Antibody side chains at the surface of a YlxR family protein

The target was a YlxR family protein from Tepidiforma: MRLVRAPDGHVRIDPTGRAAGRGAYLHPYRECWEKALRGGTIKHALKVTPAVDDLEALRAFGLALPAKEGDCV

The starting binder was an antibody Fv with a heavy chain (HC) and a light chain (LC): VH: EVQLQQSGAELVKPGASVKLSCTASGFTITNTFMHWVKQRPEQGLEWIGRIFPSAGLTRYDPKFQGKATITADTSSNSAYLQVSSLTSEDTAVYYCARNNTDIGIASYWGQGTSVTVSS VL: DIQMTQTTSSLSASLGDRVTISCRASQDVSTYLNWYQQKPDGTVKLLIYYASRLQSGVPSRFSGSGSGTDYSLTISNLEQEDVATYFCQQNKGYSLTFGGGTKLEIK

The predicted pose of the binder on its target:
């Protein structure tokens, strides 16, 4: 799953992989998503501190992902 | 108060399509999962699928792939379920439900919409 | 897909009783198991999430337990308002799936 820092500076989920902006890829599993949100991976990869509302949306999305773990590395 | 208001009962012919609505008040649907659930008369609950409106991402139970279409309109704060090629098997009550974003579980349910498919 | 089985489709009990409703998954759901109540009027309400956590506003006479493939909902000190159908539901897998439900009646 691609995340993007859009030109307006907001961090969004980019399901097509084609949205303009700096991108990062996360495995679409609950545990992987939670680890990425806690570990500063998004801040580092996208060179931005995400807005509170963007973090809330990312967290909400992650909680609904399946628990079947893939390789998060 | 968080509420989900569903559209009214439908009486429809076999072979037609129906589009049901679910309008939220007390919260926005933009960054939450909205679910649709089917319950046939005297039967259990069946999950149809869900949408994350801000990303336009849908997921369907395979049984409903190609049969159901879930959409959302963030400007009207509404989710929709379209069911196509109606048969008697589609006679059911259809619920919308919204995740509680803190726990990721569908906690807020609409009142249900009855759909009757009759010739 | 993960199939959820509630072998008891209906259950009669008396006021004040303690009842247990069972639910089995076709594979491990790792406590990603929730319980819902559907009242006779069709109203649906979350009771228990993640196997054992009580949802806000739900009376403490409801409790959940289990792990792996075997889960249960316990209602202590049964009250008339507990007349309903109870569904288990897993959210570990790709599809969310419900058990067939257990209808509880007061005799």
């Amino acid at each position: 799953m691609r995340l993007v820092r859009a030109p307006d500076g907001h961090v969004r989920i980019d399901p097509t992989g084609r949205a303009a902006g700096r991108g990062a890829y996360l495995h679409p599993y609950r545990e992987c998503w939670e680890k990425a949100l806690r570990g500063g991976t998004i801040k580092h990869a996208l060179k931005v501190t995400p807005a509170v509302d963007d973090l809330e949306a990312l967290r909400a999305f992650g909680l609904a992902l399946p628990a079947k773990e893939g390789d998060c590395v | 108060e968080v509420q989900l208001q569903q559209s009214g009962a439908e009486l429809v012919k076999p072979g037609a399509s129906v589009k049901l609505s679910c309008t939220a008040s007390g919260f926005t649907i933009t960054n939450t999962f909205m679910h649709w659930v089917k319950q046939r008369p005297e039967q259990g609950l069946e999950w149809i699928g869900r949408i994350f409106p801000s990303a336009g991402l849908t997921r369907y139970d395979p049984k409903f792939q190609g049969k159901a279409t879930i959409t959302a309109d963030t400007s009207s704060n509404s989710a929709y379920l379209q069911v196509s090629s109606l048969t008697s098997e589609d006679t059911a009550v259809y619920y919308c439900a919204r995740n509680n974003t803190d726990i990721g579980i569908a906690s807020y349910w609409g009142q249900g919409t009855s759909v009757t498919v009759s010739s | 897909d993960i199939q959820m089985t509630q072998t008891t489709s209906s259950l009669s009990a008396s006021l004040g009783d303690r009842v247990t409703i069972s639910c089995r998954a076709s594979q491990d759901v790792s406590t990603y198991l929730n319980w819902y109540q559907q009242k006779p009027d069709g109203t649906v309400k979350l009771l228990i999430y993640y196997a054992s956590r009580l949802q806000s506003g739900v009376p403490s006479r409801f409790s959940g337990s289990g792990s792996g493939t075997d889960y249960s909902l316990t209602i202590s000190n049964l009250e008339q308002e507990d007349v309903a159908t109870y569904f288990c539901q897993q959210n570990k897998g790709y599809s969310l799936t419900f058990g067939g439900g257990t209808k509880l009646e007061i005799k």

All structures and binding outcomes described here were computed, and none was measured. Residues are numbered sequentially along each chain, not by an antibody convention.

The site had two parts. The HC covered a nonpolar patch formed by target Ala57, Ala60, Phe61 and Ala64 on a helix, together with Ile13 and Pro15. The LC met a more polar region, comprising target Arg30 and Glu31 and the loop around Ala67. Each trial was built on and compared with the best design so far, called the reference.

In trial 1, HC D102N + G104E left the predicted hold on the target far looser. Both CDR-H3 residues had only grazed target Leu63, and the variant could not be placed with confidence. Such faint contacts did not explain the loss, although replacing a flexible glycine may have disturbed the loop.

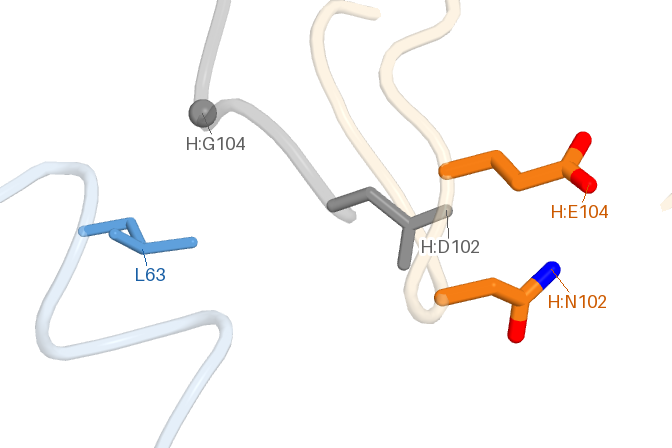
HC D102N + G104E near target Leu63, overlaid on the reference pose, with old side chains gray, new ones orange and target residues blue. The close-ups each come from a single predicted structure, whose polar contacts are dashed; the text counts only contacts that most of the models share.

With LC Y32S + K92Y in trial 2, the binder was predicted to bind far worse. LC Tyr32 in CDR-L1 had rested against target Arg30 and Ala67 and hydrogen-bonded to Glu31, while LC Lys92 in CDR-L3 had shared a backbone hydrogen bond with target Ala67. No reliable complex emerged, and this trial alone could not separate the changes.

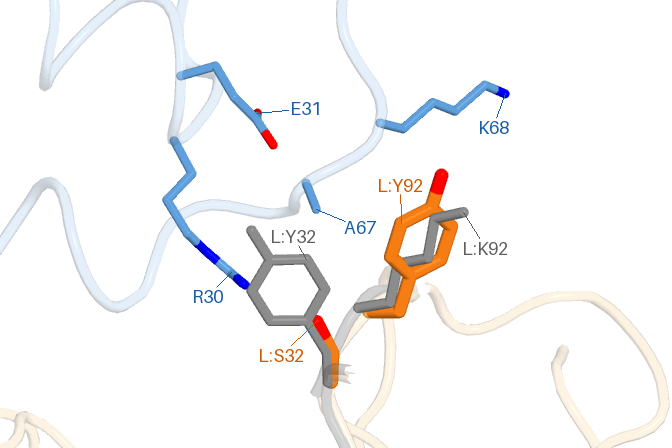
LC Y32S + K92Y on the reference pose, with target Arg30, Glu31, Ala67 and Lys68.

In trial 3, LC Y32S alone appeared to impair modelled binding severely, again leaving no dependable pose. Serine keeps a hydroxyl but lacks the ring, so it probably could neither cover target Arg30 and Ala67 nor reach Glu31. The starting design remained the reference.

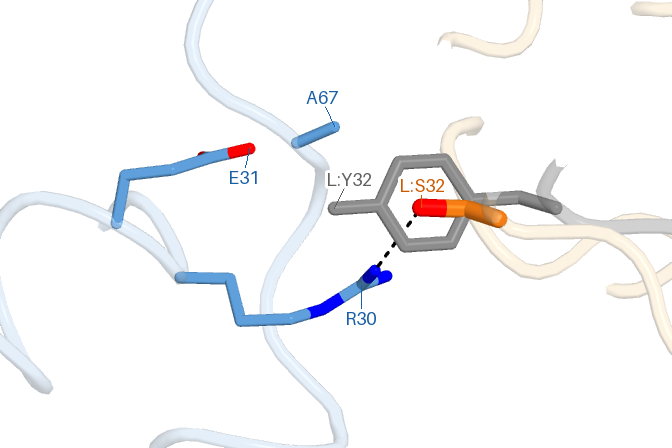
LC Y32S beside target Arg30, Glu31 and Ala67.

When trial 4 introduced HC L57F + HC T101V + LC K92Y, the computed verdict was improvement. HC Phe57 in CDR-H2 kept the leucine's contacts with target Pro15 and Phe61 and also reached Met1. HC Val101 in CDR-H3 sat on target Ala60 as threonine had, with a methyl replacing the hydroxyl. LC Tyr92 retained the backbone bond to target Ala67 and added packing against it. Fuller nonpolar contact plausibly helped, though no single change could be credited. All three were carried forward.

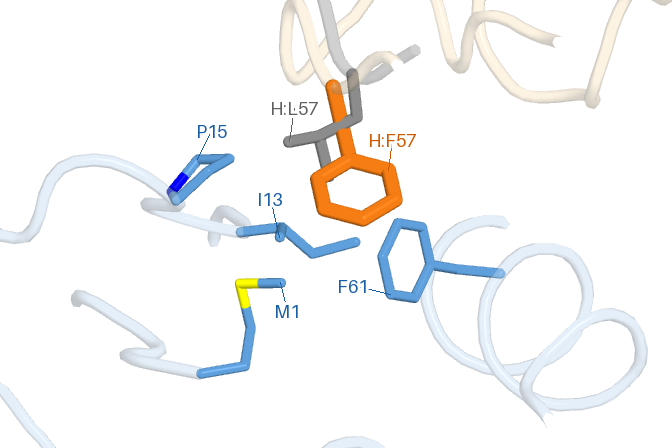
HC L57F among target Met1, Ile13, Pro15 and Phe61.

In trial 5, HC F57G + LC N91F + LC Y92F probably impaired binding greatly, judging by the prediction. Glycine removed the HC ring that had covered target Met1, Pro15 and Phe61. LC position 91, which had just brushed target Arg30, gained bulk, and LC position 92 lost its hydroxyl near target Ala67. Lost packing or crowding could explain why no convincing pose remained.

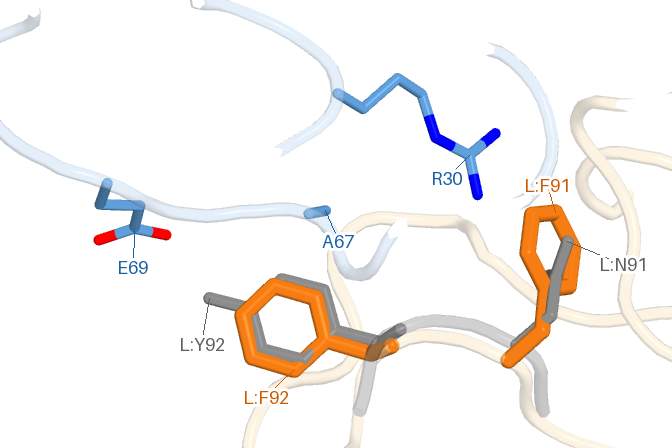
LC N91F + Y92F on the reference pose, with target Arg30, Ala67 and Glu69.

Trial 6 changed the binder by HC N31L + HC V101G + LC S30G. What followed was a large predicted impairment, with no settled placement. HC Asn31 in CDR-H1 had lain against target Ala57 and HC Val101 against Ala60, while LC Ser30 had hydrogen-bonded to target Glu69. The glycines removed contacting side chains and may also have loosened their loops.

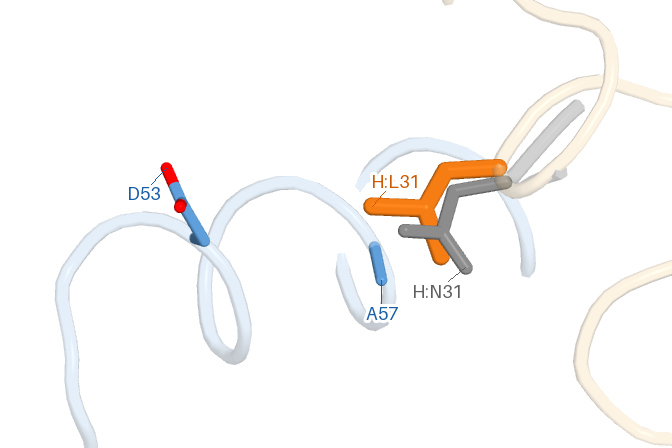
HC N31L on the reference pose, near target Asp53 and Ala57.

In trial 7, HC R50L + HC F57M + LC G93I left the modelled grip much weaker and the pose uncertain. HC Arg50 in CDR-H2 had pressed against target Ala64 and hydrogen-bonded to its backbone, a bond that a leucine side chain cannot make. Methionine replaced the rigid ring over target Met1, Pro15 and Phe61, and isoleucine added bulk where LC Gly93 had skimmed target Pro66. Any of these could have contributed.

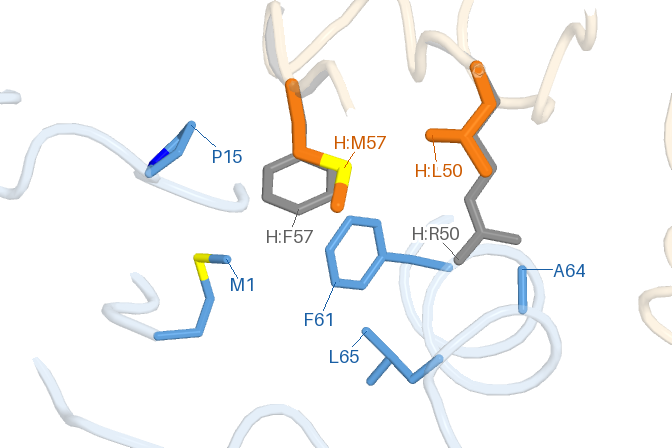
HC R50L + F57M with target Met1, Pro15, Phe61, Ala64 and Leu65.

With LC Y94E in trial 8, the binder was expected to bind better. In CDR-L3, LC Tyr94 had scarcely reached target Pro66, whereas glutamate settled against it, and LC Tyr92 gained contact with target Lys68. Although charged at its tip, glutamate has methylene groups that can lie against proline, and it may have fitted where the larger ring did not. This variant became the reference.

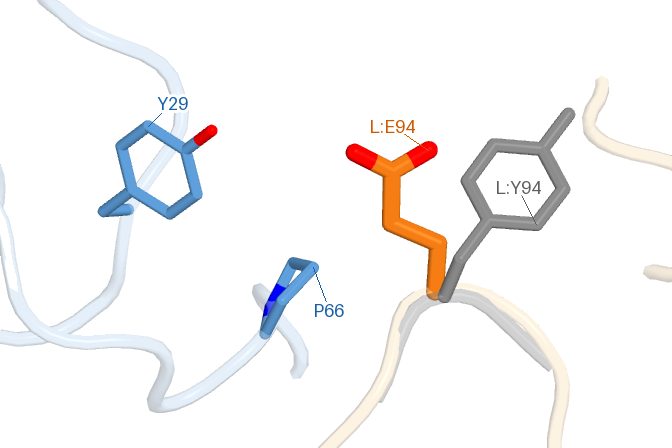
LC Y94E beside target Tyr29 and Pro66.

In trial 9, HC N31I + LC E94L appeared to weaken predicted binding sharply. The replaced residues had contacted target Ala57 and Pro66, respectively, and their successors had no trustworthy pose. Making both more hydrophobic was evidently no recipe for a better fit, even opposite nonpolar residues.

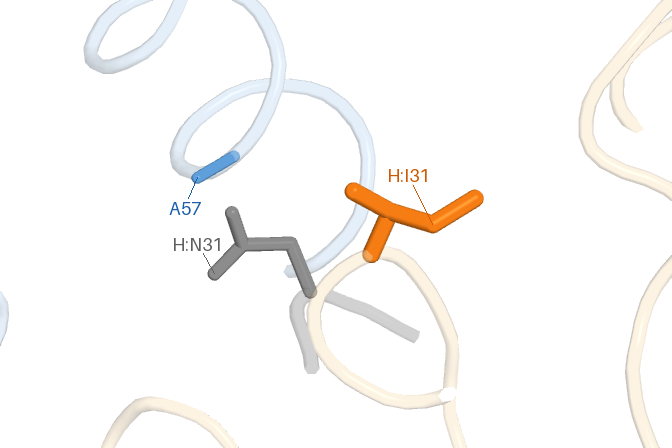
HC N31I on the reference pose, beside target Ala57.

For HC N31I + F33L in trial 10, the computed verdict was severe impairment, without a well-defined complex. Besides altering the contact with target Ala57, this removed the CDR-H1 ring that had lain across target Phe61 and Ala64. Leucine may have covered that helix face poorly, but its effect was not isolated.

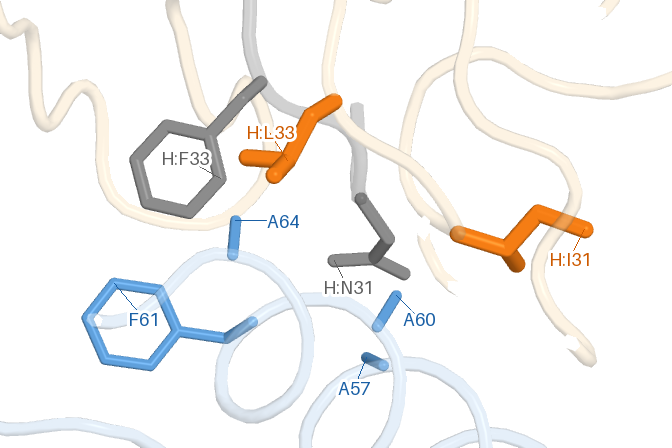
HC N31I + F33L with target Ala57, Ala60, Phe61 and Ala64.

In trial 11, LC Y92V + E94L probably harmed binding greatly, according to the model, which found no secure pose. LC Tyr92 had leaned on target Ala67 and Lys68, and LC Glu94 on Pro66. Valine can form the same backbone bond as tyrosine, but its short, branched side chain may have supplied too little surface.

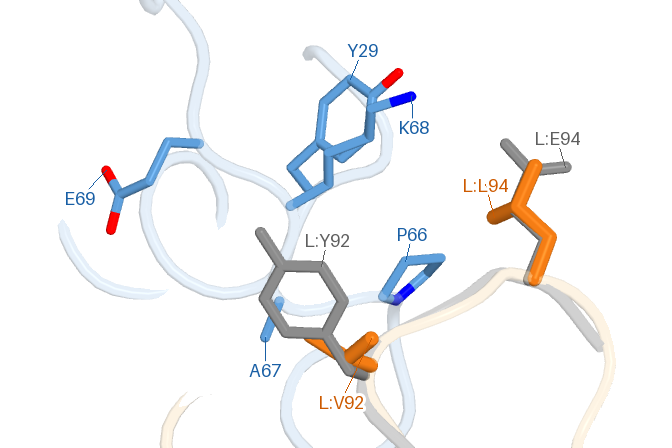
LC Y92V + E94L on the reference pose, with target Tyr29, Pro66, Ala67, Lys68 and Glu69.

Trial 12 brought HC F52M + HC G104R + LC Y50D. A steep fall in predicted binding followed, and the new contacts could not be established. HC Phe52 in CDR-H2 had spanned target Ala57, Ala60 and Phe61. HC Gly104 had only bordered target Leu63 and Ala64, as LC Tyr50 in CDR-L2 had bordered Arg30. Losing the HC ring and forcing arginine into a glycine's space were both plausible causes.

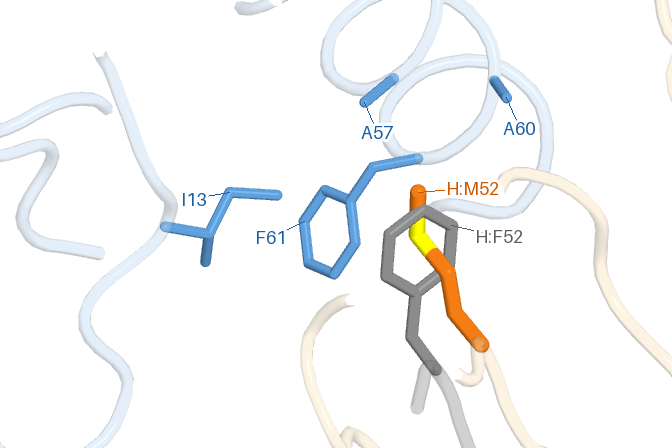
HC F52M among target Ile13, Ala57, Ala60 and Phe61.

In trial 13, HC G104K + LC Y32H + LC Y92N left the computed hold far looser, with no reliable placement. The LC tyrosines had together covered target Arg30, Ala67 and Lys68, and their smaller replacements offered less surface. A long, charged residue at HC position 104, near target Leu63 and Ala64, may have added strain.

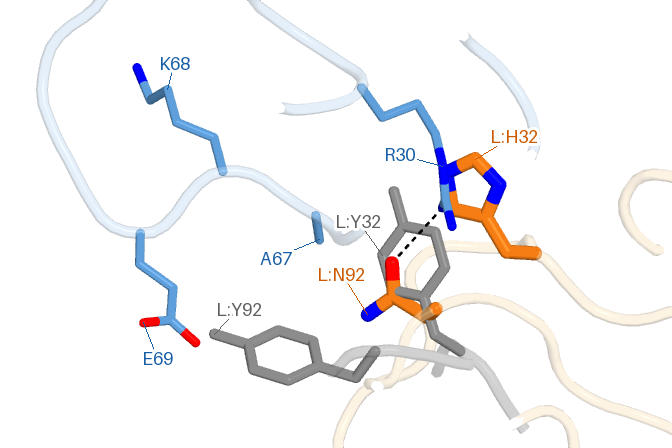
LC Y32H + Y92N with target Arg30, Ala67, Lys68 and Glu69.

With HC I103Y + LC Y32F + LC E94M in trial 14, the binder was predicted to bind much worse, and its position was unresolved. HC Ile103 in CDR-H3 had lightly touched target Leu63, LC Tyr32 had covered Arg30 and Ala67, and LC Glu94 had met Pro66. Phenylalanine preserved the ring, but the accompanying changes prevented any conclusion about the missing hydroxyl.

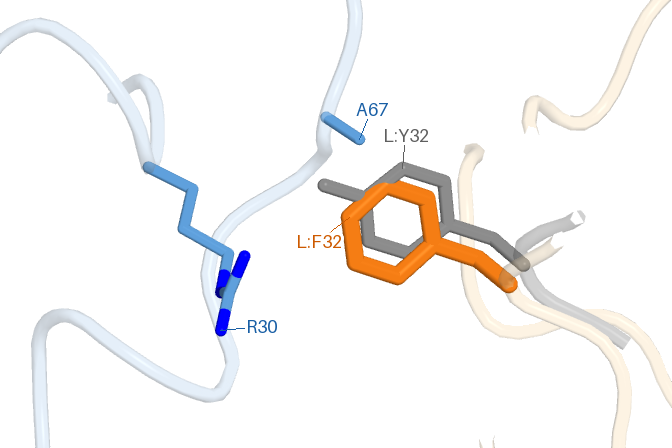
LC Y32F on the reference pose, beside target Arg30 and Ala67.

In trial 15, HC F57L + LC Y92N + LC E94Y appeared to impair modelled binding heavily. HC Leu57 kept target Pro15 and Phe61 but lost Met1. LC Asn92 merely grazed target Ala67, without the backbone bond or the Lys68 contact, and LC Tyr94 made no consistent contact. HC Phe52 also lost its packing on target Ala60. The missing backbone bond suggested that side chains had helped hold CDR-L3 in place.

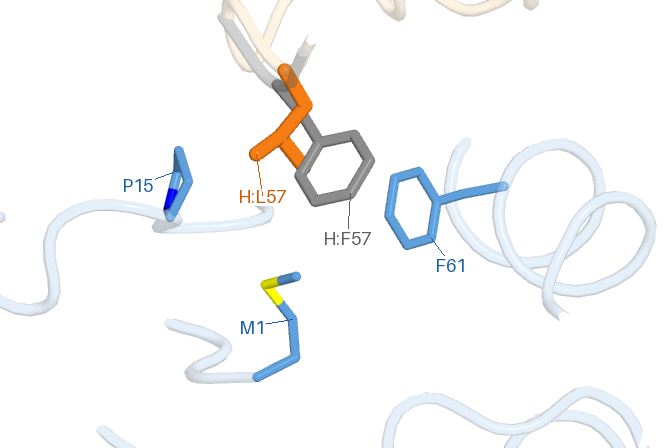
HC F57L beside target Met1, Pro15 and Phe61.

When trial 16 introduced HC I103T + LC Y50E, the predicted verdict was improvement, and both changes were kept. HC Thr103 touched target Leu63 as lightly as isoleucine had. LC Glu50 had no lasting contact where tyrosine had brushed target Arg30, and LC Tyr92 lost its packing on target Lys68. These contacts did not explain the gain, though longer-range attraction between the glutamate and target Arg30 was one possibility.

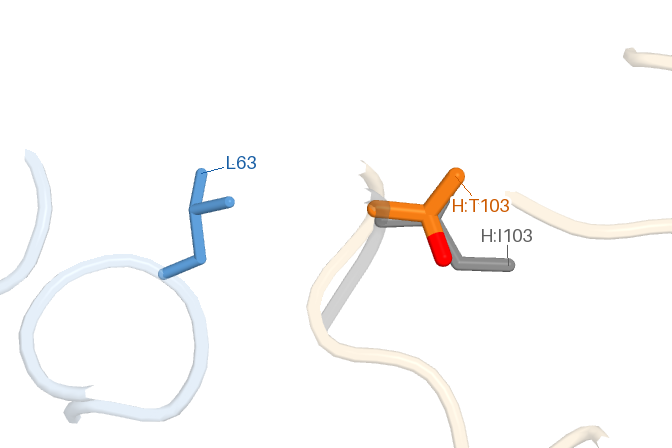
HC I103T beside target Leu63.

This last variant was the best overall, with a confidently modelled interface and far better predicted binding than the start. It carried HC L57F + T101V + I103T and LC Y50E + K92Y + Y94E: VH: EVQLQQSGAELVKPGASVKLSCTASGFTITNTFMHWVKQRPEQGLEWIGRIFPSAGFTRYDPKFQGKATITADTSSNSAYLQVSSLTSEDTAVYYCARNNVDTGIASYWGQGTSVTVSS VL: DIQMTQTTSSLSASLGDRVTISCRASQDVSTYLNWYQQKPDGTVKLLIYEASRLQSGVPSRFSGSGSGTDYSLTISNLEQEDVATYFCQQNYGESLTFGGGTKLEIK

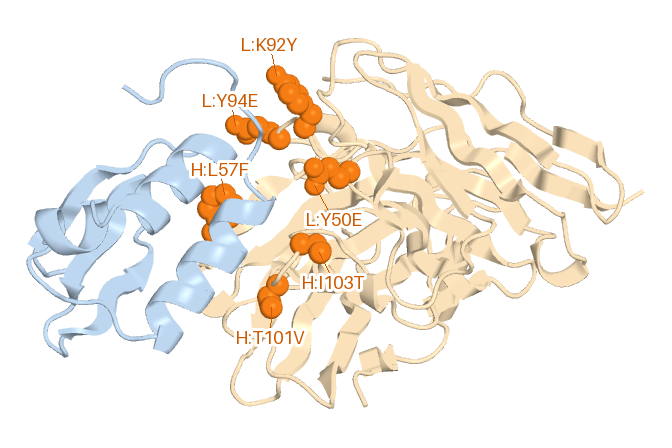
The final complex, with the target pale blue, the binder pale orange and side chains that differ from the start as orange spheres.

Over the target's nonpolar patch, the predictions favored broad hydrophobic side chains: HC Phe33, Phe52 and Phe57 around target Phe61, and HC Val101 on target Ala60. Alongside them, small HC Ala55 met target Ile13 and Pro15, HC Asn31 met Ala57, and HC Arg50 bonded to the backbone of target Ala64.

On the polar side, they favored LC Tyr32 against target Arg30, Glu31 and Ala67, LC Tyr92 against Ala67, and LC Glu94 against Pro66, with backbone hydrogen bonds from LC Asn91 and Tyr92. At the margins, the polar pair HC Thr103 and LC Glu50 was preferred.

Only LC positions 32 and 94 were changed alone, so the clearest lessons were to avoid shrinking LC Tyr32 to serine and to prefer glutamate over tyrosine at LC position 94. More tentatively, the predictions argued against removing the other contacting rings or HC Arg50, putting long charged residues at HC position 104, and placing aliphatic side chains at HC position 31 or LC position 94.